# Designing an antibody against a Ruminococcus DUF2442 protein

Our target was a DUF2442 domain-containing protein from Ruminococcus, possibly just one domain of it.

Here is its sequence: MKTVISVQPLSNYRLLLEFDNGEKRIGDISPLLAKPVFTFLKDTVFFNAVYIECGAVTWKDQNGNEVDICPDKLYMDSVPA

The site centred on a strand running from Q through R near the start of that chain, interrupted by a short loop, with helices alongside. Facing it was an antibody Fv.

Here is the starting design: VH: QVQLQQSAAELARPGASVKMSCKASGYTFTRHEMHWIKQRPGQGLEWIGYILPSAGFTEYNQKFRDKTTLTADKSSSTAYMQLSSLTSEDSAVYYCARLDLDYQLLAYWGQGTLVTVSA VL: QAVVTQESALTTSPGETVTLTCRSSTGAVTDGMSANWVQEKPDHLFTGLIGGTSNRFPGVPARFSGSLIGDKAALTITGAQTEDEAIYFCALMIGPYTVFGGGTKLTVL

The two are predicted to dock like this:
Amino acid sequence: MKTVISVQPLSNYRLLLEFDNGEKRIGDISPLLAKPVFTFLKDTVFFNAVYIECGAVTWKDQNGNEVDICPDKLYMDSVPA
Amino acid sequence: QVQLQQSAAELARPGASVKMSCKASGYTFTRHEMHWIKQRPGQGLEWIGYILPSAGFTEYNQKFRDKTTLTADKSSSTAYMQLSSLTSEDSAVYYCARLDLDYQLLAYWGQGTLVTVSA
Amino acid sequence: QAVVTQESALTTSPGETVTLTCRSSTGAVTDGMSANWVQEKPDHLFTGLIGGTSNRFPGVPARFSGSLIGDKAALTITGAQTEDEAIYFCALMIGPYTVFGGGTKLTVL
């Protein structure tokens, strides 16, 4: 089980990530923007307000609901920085 | 107000290296990507790469990976680009440009640094 | 490697609406490519106008708008003015890479 310990937004819907194993990785979120739960992230004000909650990359949507990405999925879908 | 001041023009010989600077003011230097772009006469614009100064993180156009080194000095709010093993193909104007994350836009550009490589 | 293509030149008149386009060799331009429109005026004066396909930067005149039209990104100038005579570059963000088009020389007569 991987957990995320730092996140920074990059241009073009990407994230610079550091995992608890010390790896730095790039997560490309753009493929998720087609999914209804993530469409609010097309607005970069929302995308750039990313944070970490309980080891997971998390956002608040337009209604204040938390939306997150499973850290193991994010690790598997990311590439080395 | 955001300002990017680039270093003076460079005249160099083939095989040499040059290092140019881009001094930033008017924003939090470490939190924004600094991009570098090459313009040769009649060739348009070529994207070289960027640095995120907070992490020292860089991404390069593969064409320039072995040619360029991007660095930043957080204490002076200055980004640097070094070009190595210069050839005549490196003669160009080089720009720094700050990316605005909210607008996803290369919004502010430096005035350019002319590099002339001659034998 | 992706190639980004723009009209080499366009001519318009003051008050007219003109649309510049930006095509990718990789297929249709999408919102995920965060299209940029950048203006170059003499002498090498570059300013960003539109990013994220349609987000007009503060201070940019409202006559400039960005959109997707068909398979292309587009910059529309509604009511062109003589000071809009410039070279306009588009750039597409394709993954980690930014790819510039060849630029469109806009003449306003």

Numbering runs sequentially along each chain. I'll label antibody residues heavy or light, so any unlabelled residue is the target's. All structures and outcomes came from computation, not measurement, and real binding may differ.

Initially, heavy E33 hydrogen-bonded to the target's S11, heavy E59 formed a salt bridge with R14, and the light chain gathered around N12. Heavy F57 lay against L16, I26 and A81, while CDR-H3 reached the helical T44 and N48. Each variant was built on, and compared with, the best design so far, which I'll call the reference.

## Around S11 and N12

Let's begin with light M93W, in CDR-L3, which was predicted to be favorable. Methionine had rested against S11 and N12, hydrogen-bonding to N12 through its backbone. Tryptophan lay against N12 and R14 instead, and the backbone bonds to N12 from light 93, G32 and G95 all disappeared. Presumably a broad aromatic ring, well suited to lying beside arginine, outweighed those losses. This became the reference.

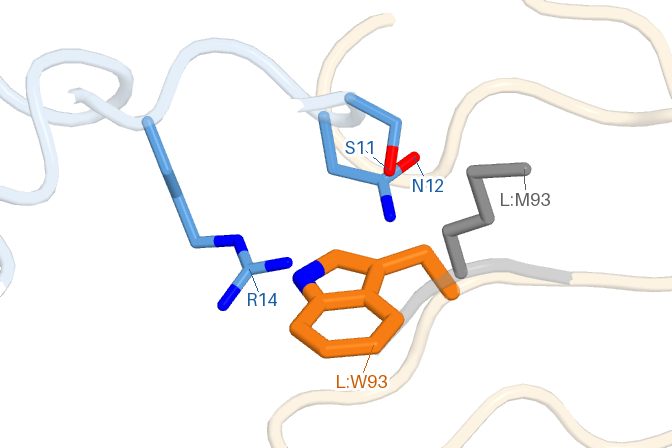
Light M93W beside target S11, N12 and R14, with the old side chain gray, the new one orange and target residues blue. Only one of the repeated predictions is pictured each time, with dashes for its possible hydrogen bonds; some don't hold up in repeat predictions, and the text doesn't count them.

The heavy E33L + light G32R variant was a far weaker binder in the model, which could no longer place the antibody reliably. Heavy E33, in CDR-H1, had hydrogen-bonded to both the side chain and backbone of S11, something leucine's side chain cannot do. Light G32, in CDR-L1, had only grazed Y13, and arginine might have crowded that spot. Either change could have been responsible.

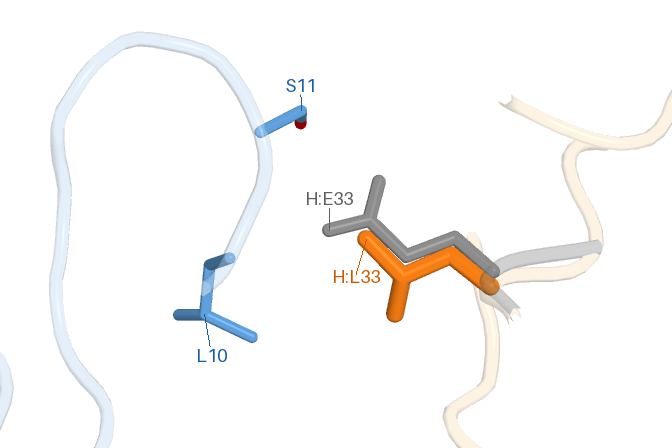
Heavy E33L with target L10 and S11, the variant overlaid on the earlier design's pose.

## Across the heavy-chain loops

Against the reference, heavy S54N + L101Y was probably much the weaker binder. In CDR-H2, serine's hydrogen bond to Q8 gave way to an asparagine with no lasting contact. In CDR-H3, tyrosine kept leucine's packing on L10 and S11 and its backbone bond to N48, even adding one to T44. The lost bond or the added bulk might have been costly, but we couldn't separate them.

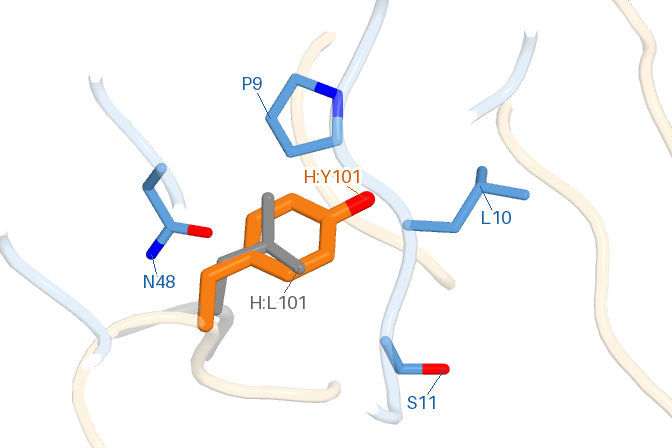
Heavy L101Y among target P9, L10, S11 and N48.

In our screen, heavy Y50R + D102W was predicted to weaken binding sharply. Heavy Y50 had hydrogen-bonded to R14; arginine bonded to S11 but brought its positive charge close to that of R14. At heavy 102, tryptophan kept the backbone bond to T44 and traded aspartate's hydrogen bond with N48 for packing against V45 and N48. The pose also moved. Repulsion and the lost polar pairing were both plausible causes.

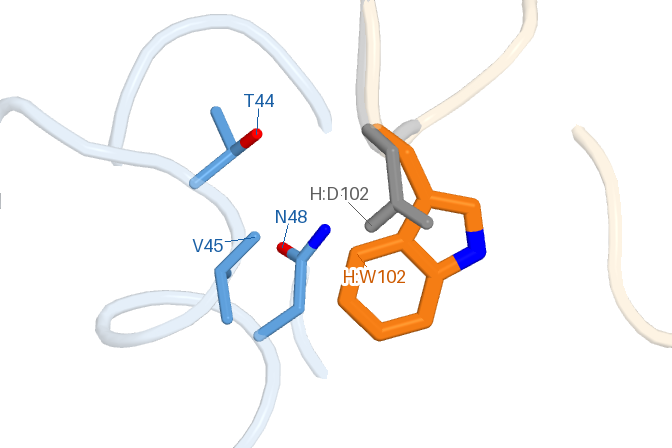
Heavy D102W next to target T44, V45 and N48.

For heavy F57S, in CDR-H2, the computed advantage went to the reference by a wide margin. Phenylalanine had covered L10, L16, I26 and A81, whereas serine only skimmed L16 and A81. R14 also switched its salt bridge from heavy E59 to heavy E33. A small, polar side chain apparently left this hydrophobic patch without adequate cover.

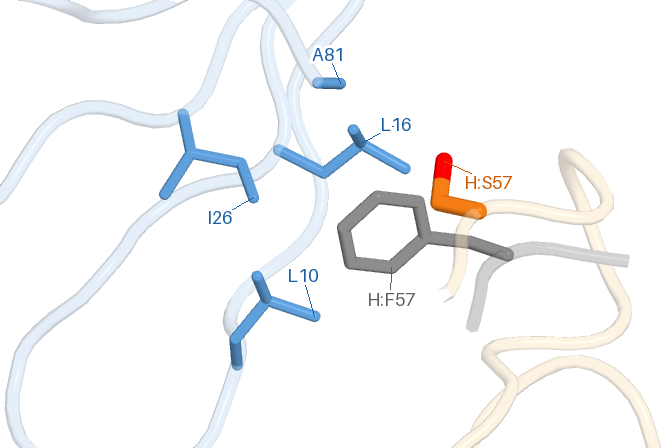
Heavy F57S facing target L10, L16, I26 and A81.

Heavy E33S seemed to diminish predicted affinity drastically. Again no dependable pose emerged, and this time the change came alone. Serine can hydrogen-bond, but it is shorter and uncharged, so I infer that holding S11 depended on glutamate's reach and carboxylate. That would fit the earlier leucine variant too.

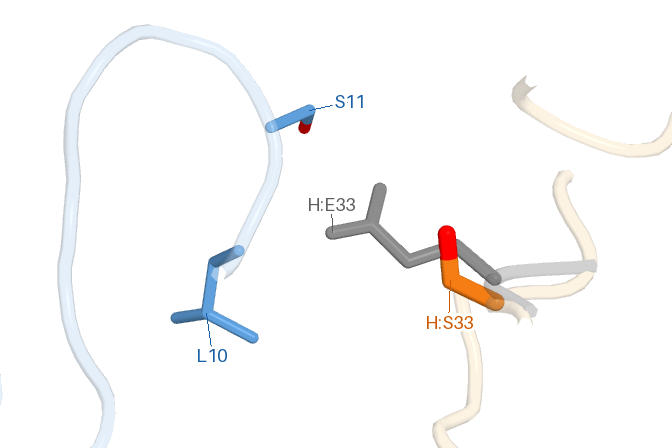
Heavy E33S with target L10 and S11, the variant overlaid on the earlier design's pose.

Heavy S54N + F57N came out as strongly unfavorable in the prediction. Heavy N54 hardly reached Q8, where serine had made a hydrogen bond, and heavy N57 merely brushed L16 and A81. The antibody shifted as well. This was consistent with the patch needing a nonpolar partner, although both changes may have contributed.

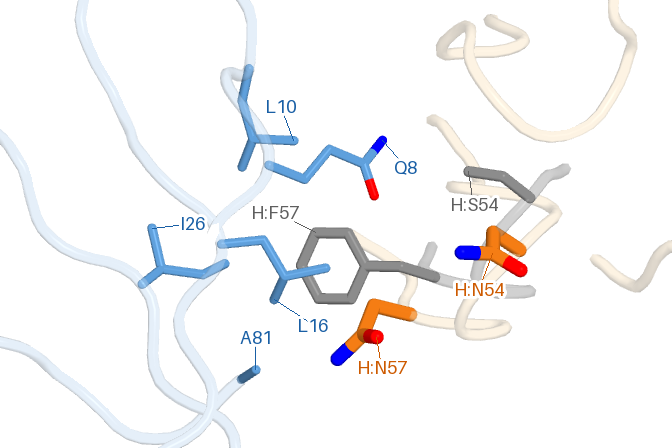
Heavy S54N + F57N with target Q8, L10, L16, I26 and A81.

## Beside Y13 and R14

The light V29I + G32T variant, in CDR-L1, was modelled as a stronger binder than the reference. Neither valine nor isoleucine at light 29 kept in contact with the target. At light 32, where glycine had scarcely met Y13, threonine settled against Y13 and S30. Filling that space seemed the likelier explanation, though isoleucine might have helped shape the loop. Both changes were carried forward.

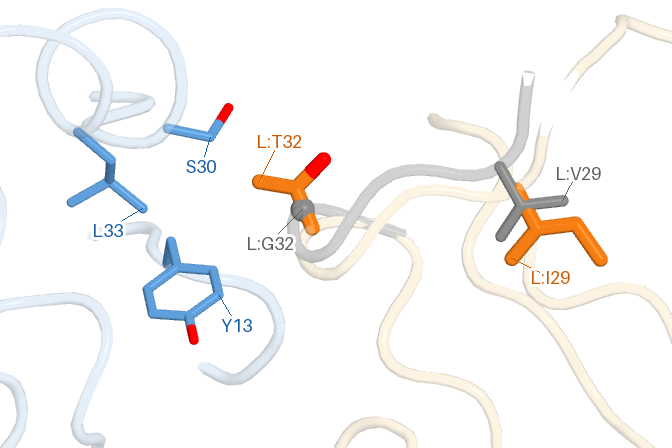
Light V29I + G32T near target Y13, S30 and L33.

Relative to this new reference, heavy Y50M was probably the stronger binder, according to the model. By now the tyrosine had no hydrogen bond to R14 and only lightly touched it and L10. Methionine just grazed L10. Those contacts don't explain the gain, though a flexible, uncharged side chain may have fitted more easily. We kept it.

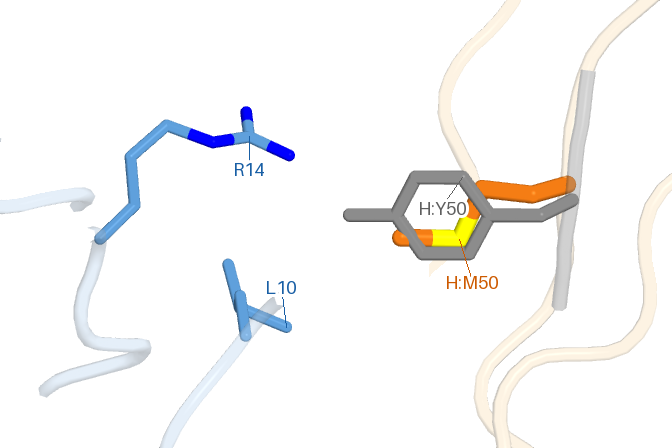
Heavy Y50M beside target L10 and R14.

## The L10 patch and the neighbouring loop

Heavy F57V + L101F was predicted to weaken binding greatly. Valine held on to L16 but lost phenylalanine's contacts with L10, I26 and A81. Heavy F101 reproduced leucine's packing on L10 and S11 and its backbone bond to N48. The visible loss suggested valine was too short, although a cost from the ring at heavy 101 remained possible.

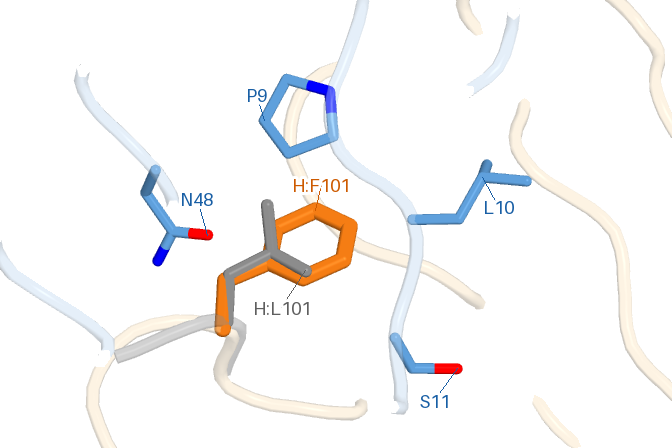
Heavy L101F among target P9, L10, S11 and N48.

Heavy F57L against the reference was roughly a tie in computed binding. Leucine gave up L16 but still reached L10, I26 and A81, and heavy L101 picked up P9. So the patch appeared not to require an aromatic ring, provided the side chain was hydrophobic and long enough. The reference stayed as it was.

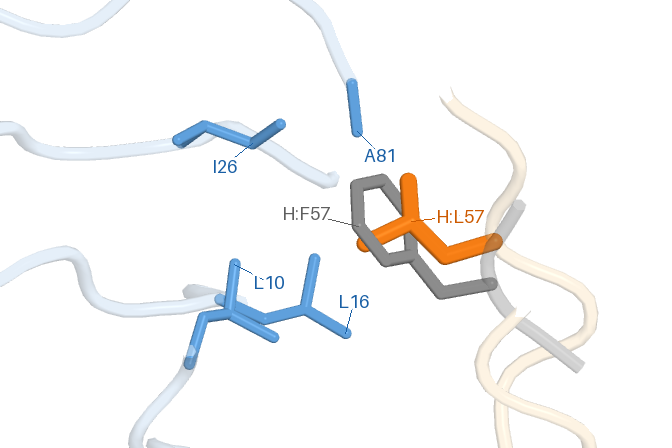
Heavy F57L facing target L10, L16, I26 and A81.

Light S34K, in CDR-L1, seemed to lower the expected affinity. Serine had hydrogen-bonded to N12; lysine leaned on Y13 instead. Light T32 lost S30, while heavy L101 gained packing on P9 and N48. A long, charged side chain perhaps suited this spot less well than a compact hydroxyl.

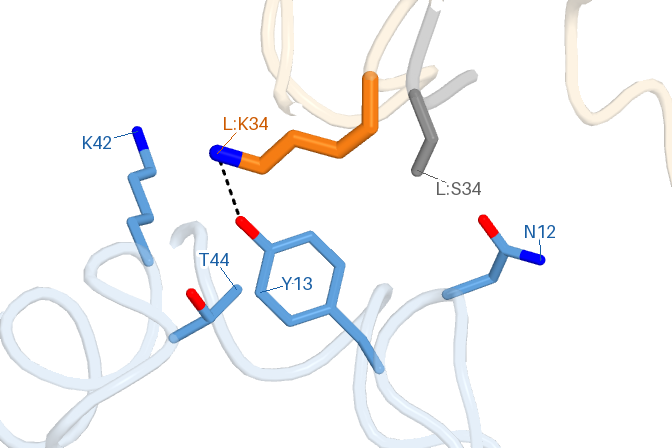
Light S34K with target N12, Y13, K42 and T44.

The prediction for heavy F57W was unfavorable. Tryptophan touched L10, I26 and A81 but lost L16. Notice that leucine had made the same contacts without a penalty, so losing L16 hardly accounted for it. The larger ring may simply have fitted the patch less comfortably.

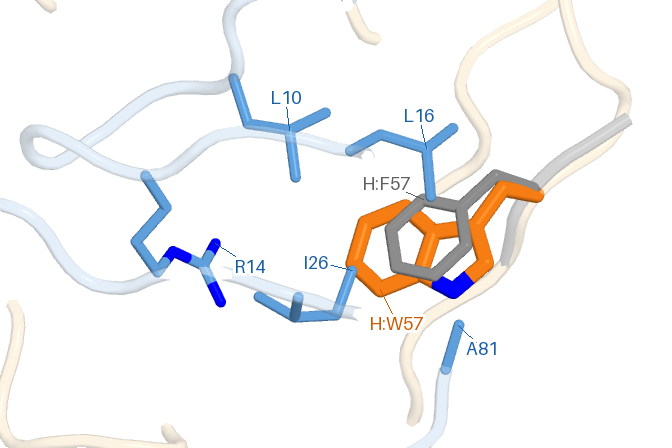
Heavy F57W with target L10, R14, L16, I26 and A81.

The heavy F57L + L99Y variant was computed to bind more strongly than the reference. Heavy L57 again covered L10, I26 and A81, and heavy Y99, in CDR-H3, lay against S11 as leucine had. Around them, heavy L101 exchanged S11 for P9, heavy Q104 moved its hydrogen bond from the N12 backbone to Y13, and light S34 released N12. Since heavy F57L alone had been about neutral, the gain pointed to tyrosine, alone or in combination, perhaps through this rearrangement. Both changes were adopted.

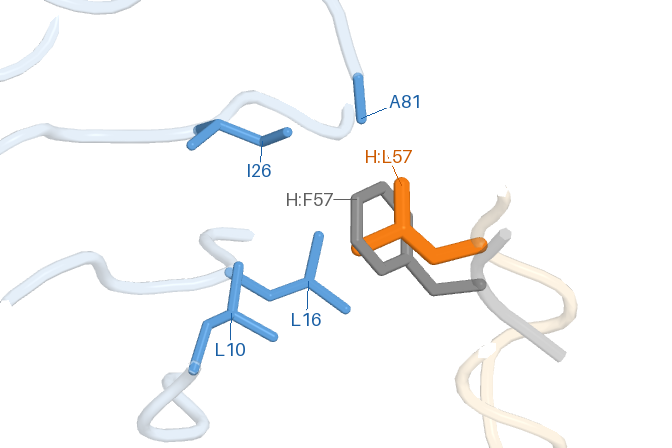
Heavy F57L against target L10, L16, I26 and A81.

Compared with that reference, heavy Y99S + L101H was probably a far weaker binder in the model. Serine lost tyrosine's contact with S11. Histidine sat against L10 and S11, but without leucine's P9 contact or backbone bond to N48. Heavy Q104 gained packing on Y13 and light S34 regained N12, evidently without compensating. Less bulk at heavy 99 and more polarity at heavy 101 could each have mattered.

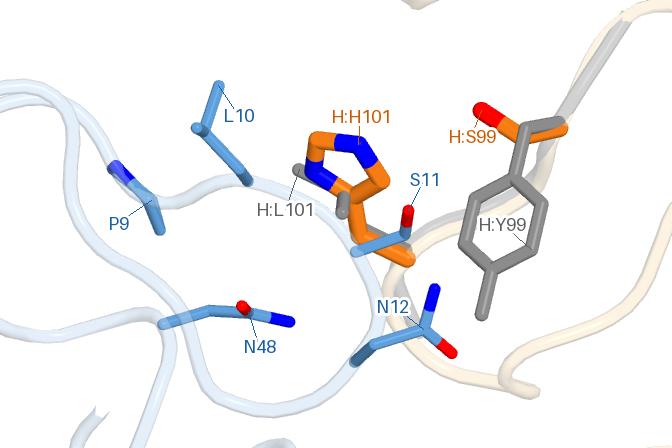
Heavy Y99S + L101H with target P9, L10, S11, N12 and N48.

## The interface as a whole

The best design overall carried heavy Y50M + F57L + L99Y and light V29I + G32T + M93W. It was predicted to bind far better than the start, with a confidently modelled interface.

Here is its sequence: VH: QVQLQQSAAELARPGASVKMSCKASGYTFTRHEMHWIKQRPGQGLEWIGMILPSAGLTEYNQKFRDKTTLTADKSSSTAYMQLSSLTSEDSAVYYCARYDLDYQLLAYWGQGTLVTVSA VL: QAVVTQESALTTSPGETVTLTCRSSTGAITDTMSANWVQEKPDHLFTGLIGGTSNRFPGVPARFSGSLIGDKAALTITGAQTEDEAIYFCALWIGPYTVFGGGTKLTVL

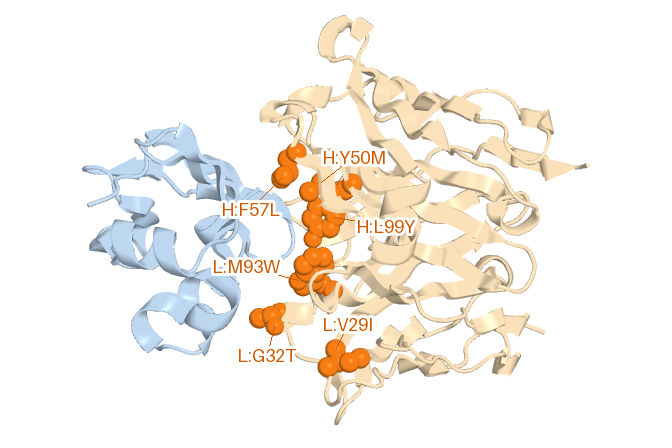
The whole final complex, with the target pale blue, the binder pale orange and side chains that differ from the start as orange spheres.

So what did this target want? The predictions favored a polar core: glutamate at heavy 33 holding S11, heavy E59 paired with R14, and heavy D102 and Q104 reaching T44, N48 and Y13. Around it they favored well-fitted packing, with leucine or phenylalanine at heavy 57, tyrosine at heavy 99, tryptophan at light 93 and threonine at light 32. Methionine was preferred at heavy 50. Leucine remained at heavy 101, although its replacements were only tested alongside other changes.

The predictions argued against replacing heavy E33, putting small, polar or oversized side chains at heavy 57, and placing lysine at light 34. More tentatively, they argued against a positive charge beside R14. And they did not simply reward hydrogen bonds, since several to N12 were given up as the design improved.